User: The target is the flagellar export chaperone FliS from Planctomycetota.

Target sequence: MKGLETYQENTIITQSPGRIVVMLYDGAIKFLRYAITEMQAGNHEEKAKYMNKAEDIITELDTVLDMETGGEIAVNLRALYTFMIKNIHEGNIKKDPTKLEEVIKLLEELNQSWKAITN

Starting nanobody, numbered sequentially: QVQLVESGGGSVQAGGSLRLSCAASGNVPALVGMGWFRQGPGKEREGVASIMRVGGGTYYTDSVKGRFTISQDNAKNTIYLQMNSLKPEDTAMYFCAGAVMDTYGGRISGKWDYWGRGTQVTVSS

Here is the predicted structure of the unmutated complex.
Amino acid sequence: MKGLETYQENTIITQSPGRIVVMLYDGAIKFLRYAITEMQAGNHEEKAKYMNKAEDIITELDTVLDMETGGEIAVNLRALYTFMIKNIHEGNIKKDPTKLEEVIKLLEELNQSWKAITN
Amino acid sequence: QVQLVESGGGSVQAGGSLRLSCAASGNVPALVGMGWFRQGPGKEREGVASIMRVGGGTYYTDSVKGRFTISQDNAKNTIYLQMNSLKPEDTAMYFCAGAVMDTYGGRISGKWDYWGRGTQVTVSS
């Protein structure tokens, strides 16, 4: 048990900042998929829980954007994260899983770029 | 690990059109965006237009809005700059650039880390 805890702690400490971002993207995608499952099952309280977790991750990604030195790329990333949050809210209100699928697709495409630089 | 090769430069008279192309190769999935910069005689390099690979968001510097159009063909890993209504002040070396995501100081940014050799555009009066 101690050895496993030490291994997990050392793994987190040695993760590059880019790998941490990949883990956040993977987490947001997973929570959105859980939200879709709960929505389709009619479990709207559980759906909202997972949507909130996904939104929290996306808000963190938005918060750490370097708007001062990031230029046009940072502006466009912020616009994309804003679109994602809008779609999550709209998907919740309208009970429309396609709004969440749009966000998942965008996150997966962005995550491919992060994964390519963390090799 | 990303190579960028521009083409399509040349000489045209004012009011004319040119279409620039930039093909990317290598670790292309690392690119979050691509764009065009230019440097005129005795001037600093300036951004002209850019496009996000994800979402397709674009940017244009004010002096080219309505005249230049950036587009992408992701199947060919290529971006284009359609330049219409060209003016002598558009004369410059045009560089293709590629942006990657970066995490400096605990913050997320895009950095223009990859550059082509440039292609000359000359617009005569």

All structures and binding outcomes here come from computation rather than measurement.

What happens when the nanobody takes S50P and G57P in CDR2, with D102R in CDR3?

Model: The calculation strongly disfavors this candidate. The original residues only graze target Glu72, Asn76 and Trp114, respectively, yet the swaps leave no reliable pose. Proline restricts the backbone and removes its hydrogen-bond donor, so CDR2 may be distorted, though the charge reversal could also matter.

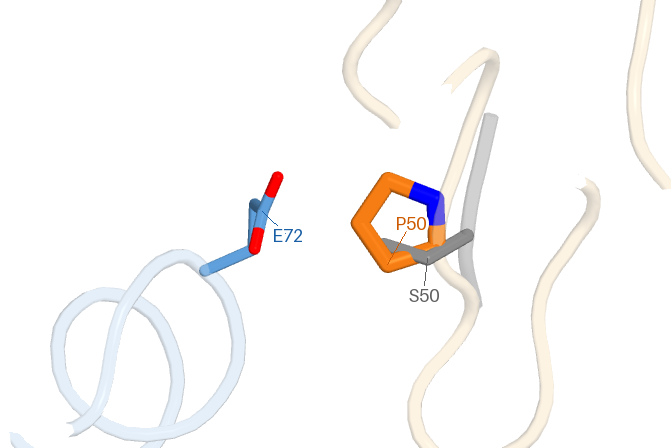
S50P is overlaid on the earlier pose near Glu72, with old side chains gray, new ones orange and target residues blue. Dashes in these pictures mark polar contacts in a single prediction; the text counts only contacts that most of the models share.

User: What about R107H and G110N, both in CDR3?

Model: The candidate ranks about level, so the baseline stays. Arg107 lies against target Asp66 and hydrogen-bonds to the Leu65 backbone, whereas histidine bonds to the Val64 backbone. Asn110 rests on target Ile73, and binder Gly57 gains a backbone bond to target Asn76. The gains and losses may cancel.

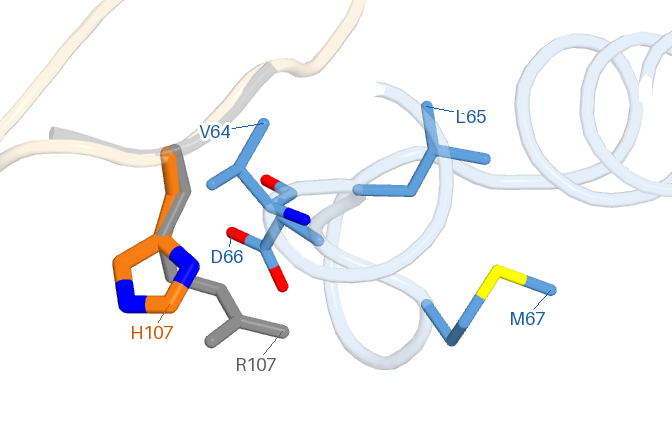
R107H is shown beside target Val64, Leu65 and Asp66.

User: And S50D in CDR2, with M101E and R107P in CDR3?

Model: Binding is predicted to be much worse, with no dependable pose. Glu101 would bring charge to where methionine meets hydrophobic target Leu77 and Trp114. Asp50 could repel target Glu72, and proline cannot reproduce arginine's hydrogen bond. Any of these might be responsible.

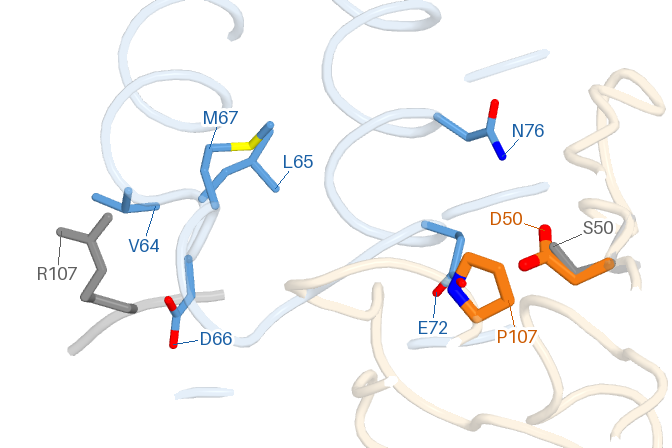
R107P and S50D are overlaid on the earlier pose near target Leu65, Asp66 and Glu72.

User: How do V28I in CDR1 and D102S in CDR3 fare?

Model: The ranking is essentially unchanged, and neither is kept. Binder position 28 makes no lasting contact with either side chain, and serine skims target Trp114 just as aspartate does. Binder Val54 loses touch with target Leu80, at no evident cost.

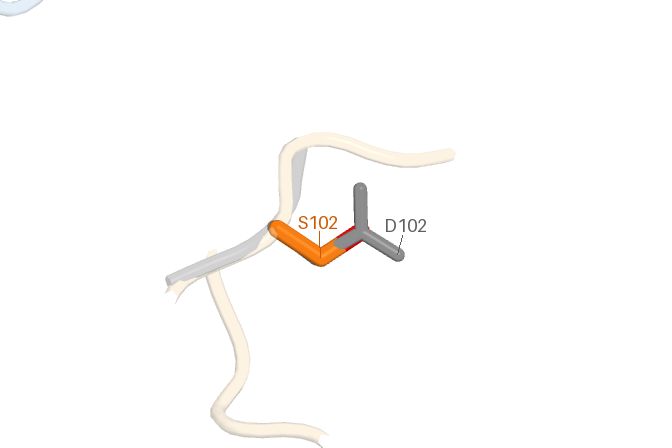
D102S is shown with no target residue close enough to draw.

User: What of T58Y in CDR2 with R107K in CDR3?

Model: This pair ranks far lower, and the model cannot place it with confidence. Lysine keeps the positive charge near target Asp66 but lacks arginine's broad hydrogen-bonding group. Tyrosine adds bulk where threonine only brushes target Asn76. Their effects cannot be separated.

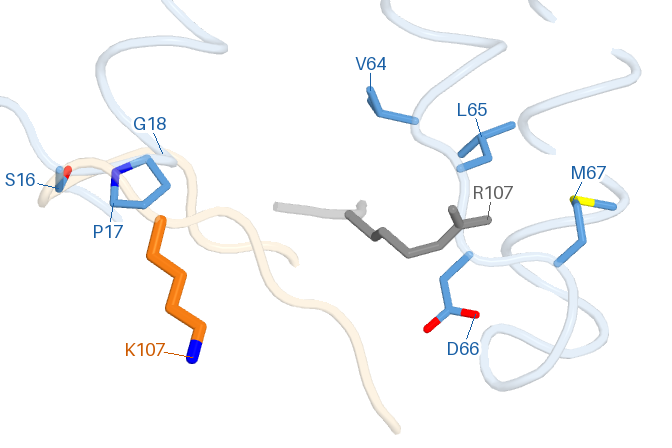
R107K is overlaid on the earlier pose near target Val64, Leu65 and Asp66.

User: Suppose CDR2 takes Y59S, and CDR3 takes G106E and R107Y?

Model: By the model, that is much less likely to bind, and no convincing pose emerges. Serine removes the ring lying against target Glu72. Replacing Gly106, which skims target Val64, and Arg107 also makes the loop more negative near target Asp66, possibly causing repulsion.

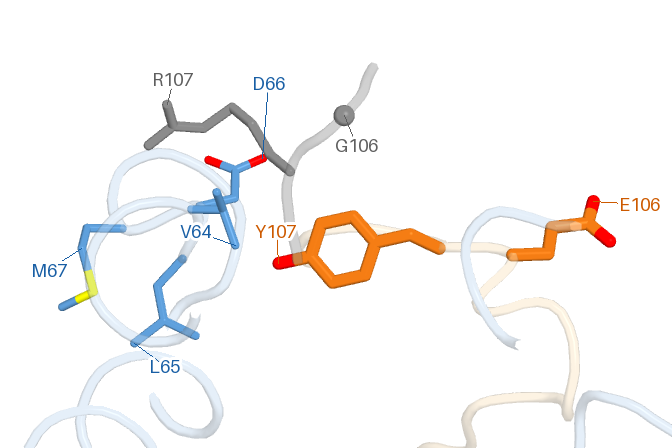
R107Y and G106E are overlaid on the earlier pose near target Val64 and Asp66.

User: What do M101V and R107V do in CDR3?

Model: They are heavily disfavored by the calculation, leaving the pose uncertain. Valine is shorter than the methionine that reaches target Leu77 and Trp114, and its side chain cannot make arginine's bond to the target's Leu65 backbone. Branching close to the backbone might also reshape the loop.

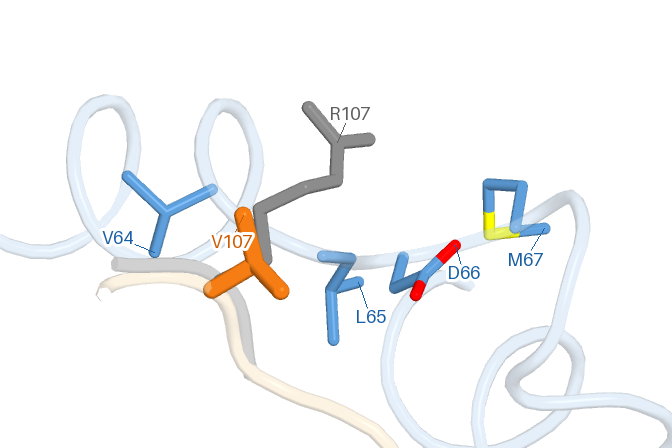
R107V is shown beside target Val64, Leu65 and Asp66.

User: How about A30S in CDR1 and G110S in CDR3?

Model: Predicted binding is about the same, so the baseline holds. Like alanine, Ser30 grazes target Ser113, Ala116 and Ile117. Ser110 and binder Val32 settle against target Ile73 as binder Met52 leaves it. Binder Asn27 and Val54 also lose contact with target Ala116 and Leu80, respectively, suggesting an even trade.

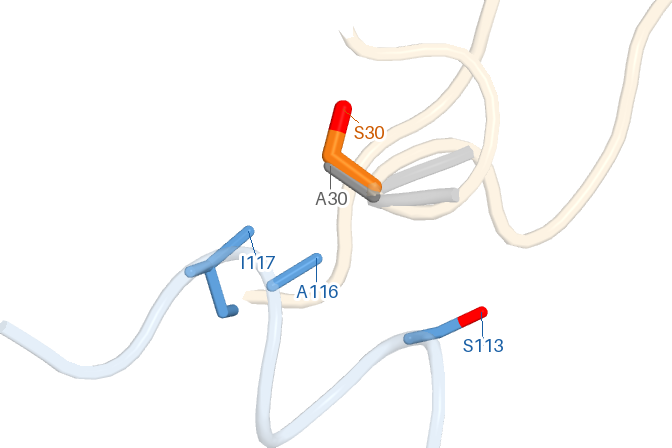
A30S is shown beside target Ser113, Ala116 and Ile117.

User: And T58D in CDR2, with T103V and I108F in CDR3?

Model: The candidate ranks much lower and has no trustworthy pose. Ile108 nestles against target Val64, Leu65 and Trp114 while its backbone hydrogen-bonds to those of Val64 and Asp66, and a ring might crowd that arrangement. The new charge near target Asn76 and the lost hydroxyl near Pro17 remain alternative explanations.

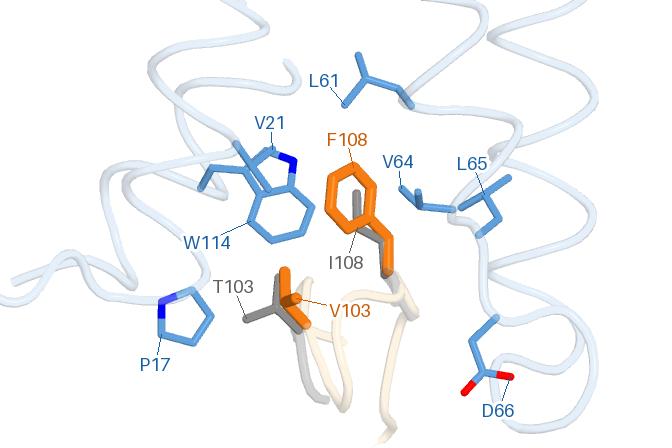
I108F and T103V are shown with target Pro17, Val64, Leu65 and Trp114.

User: What follows from G57D in CDR2 and V100Y in CDR3?

Model: Much worse binding is predicted, without a settled pose. Gly57 and Val100 only lightly touch target Asn76 and Ile117, so lost contacts explain little. Both replacements are larger and may not fit, or CDR2 may need glycine's flexibility.

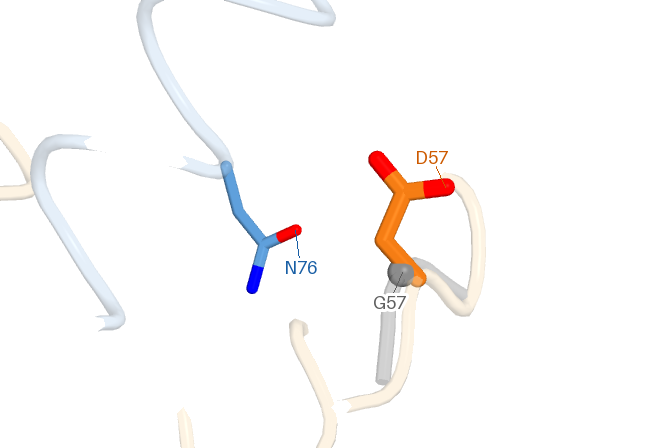
G57D is overlaid on the earlier pose near target Asn76.

User: What about L31F in CDR1 with I108L in CDR3?

Model: The model finds this far less likely to bind and offers no reliable placement. Leu31 bonds through its backbone to target Ser113, and a ring could displace it. Leucine at binder position 108 moves a branch, perhaps altering the fit against target Val64, Leu65 and Trp114.

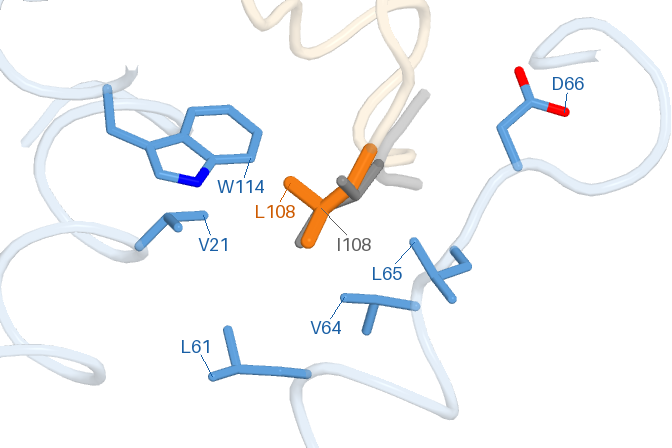
I108L is shown among target Val64, Leu65 and Trp114.

User: How do M101P and T103V fare in CDR3?

Model: They rank higher, and this candidate becomes the baseline. Pro101 gives up methionine's contact with target Leu77, keeps Trp114 and adds Ser113 and Ile117. Val103 still meets target Pro17 and Trp114, with a methyl replacing the hydroxyl. A stiffer loop and a more hydrophobic contact may both help, though neither swap is tested alone.

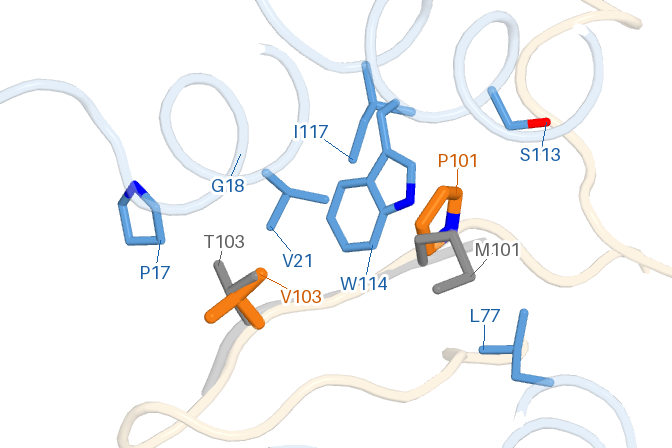
T103V and M101P are shown with target Pro17, Leu77, Ser113, Trp114 and Ile117.

User: From there, what about S50A in CDR2, with I108L and S109K in CDR3?

Model: The calculation disfavors them by a wide margin. Leu108 keeps the backbone bonds but exchanges target Val21 for Leu61. Lys109 lies against target Asp66 and loses serine's bond to the Gly70 backbone, while Ala50 loses a faint contact with target Glu72. Altered hydrophobic fit or the missing bond could explain the drop.

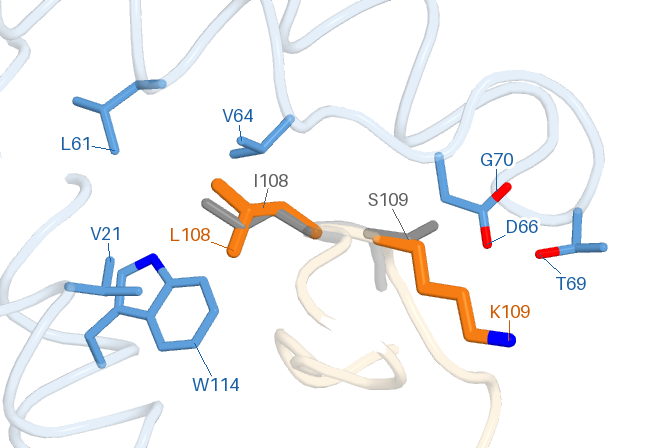
I108L and S109K are shown with target Val21, Leu61, Asp66 and Gly70.

User: And A30L in CDR1, together with I108L?

Model: This ranks far below the baseline. Leu30 makes fuller contact with target Ala116 and Ile117, but the pose moves and binder Arg107 loses its bond to the target's Leu65 backbone. Leu108 again trades target Val21 for Leu61. Every candidate carrying I108L falls sharply, which suggests isoleucine's shape matters, although other swaps always accompany it.

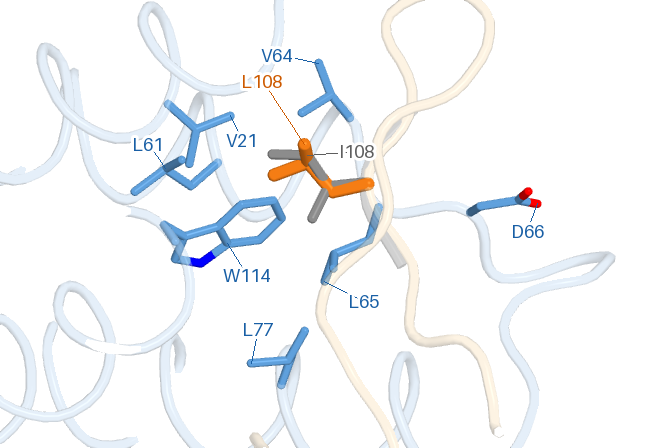
I108L is shown with target Val21, Leu61, Leu77 and Trp114.

User: What happens with V54A in CDR2 and G110P in CDR3?

Model: The pair is predicted to bind better, and both carry forward. Ala54 keeps target Leu110 but relinquishes Leu80, Leu106 and Glu109. Pro110 sits against target Ile73 and Ala74, where glycine hardly touches, while binder Ala99 leaves Ile73. Binder Pro29 gains contact with target Gln112, and binder Ser109 bonds to target Thr69.

Asparagine and serine at position 110 also reach Ile73, in candidates that stay level. Proline's rigidity may therefore matter, or the smaller Ala54 may let the nanobody sit better.

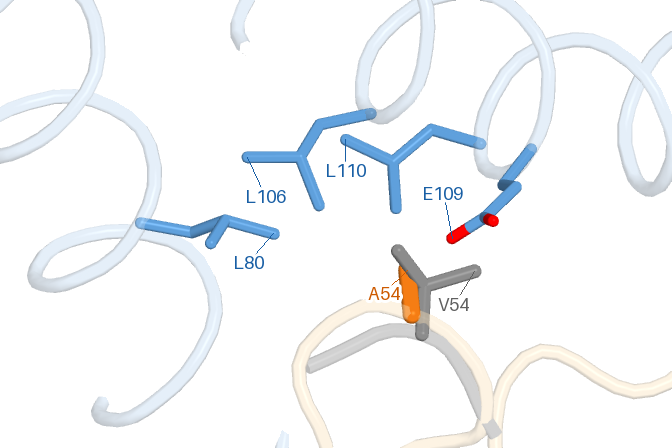
V54A is shown with target Leu80, Leu106, Glu109 and Leu110.

User: What about A30S in CDR1, with D102G and S109T in CDR3?

Model: The calculation favors this candidate, making it the baseline. Serine at binder position 109 hydrogen-bonds to target Thr69, whereas threonine bonds to Asp66 and rests against both. Binder Met52 and Val100 gain contact with target Ile73 and Ile117, respectively. Ser30 and Gly102 touch the target as lightly as their predecessors. Threonine's closer fit is a plausible cause, though glycine could also ease the loop's turn.

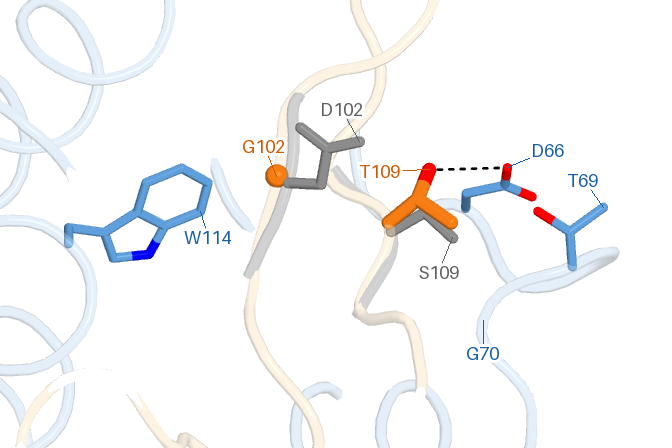
S109T and D102G are shown with target Asp66, Thr69, Gly70 and Trp114.

User: Which design is best overall, and what does this target want?

Model: That last candidate ranks far above the start, with a confidently predicted interface. It carries A30S, V54A, M101P, D102G, T103V, S109T and G110P.

Final sequence: QVQLVESGGGSVQAGGSLRLSCAASGNVPSLVGMGWFRQGPGKEREGVASIMRAGGGTYYTDSVKGRFTISQDNAKNTIYLQMNSLKPEDTAMYFCAGAVPGVYGGRITPKWDYWGRGTQVTVSS

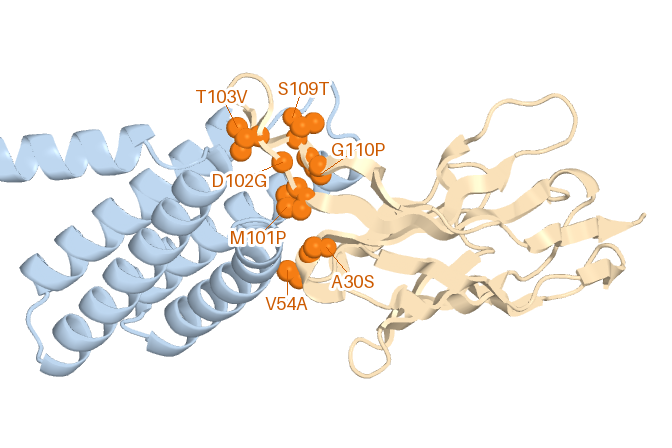
The final complex shows the target in pale blue, the binder in pale orange and side chains changed from the start as orange spheres.

The predictions favor compact hydrophobic CDR3 side chains around target Trp114: binder Pro101, Val103 and Ile108, which also reaches target Val21, Val64 and Leu65. Binder Pro110, Met52 and Trp112 cover target Ile73. At the target's loop, the favored design combines backbone bonds from Ile108 with a small hydroxyl side chain at position 109 and Arg107 beside target Asp66. Histidine appears tolerable at 107.

In CDR1, binder Asn27 bonds to target Ala116, and the backbones of Pro29 and Leu31 bond to target Ser113. In CDR2, Tyr59 meets target Glu72, and alanine suffices at 54.

Since the swaps come in groups, the cautions are tentative. The predictions favor keeping binder Ser50, Gly57, Thr58 and Ile108, and avoiding extra bulk at 30, 31 and 100 or charge at 101 and 109.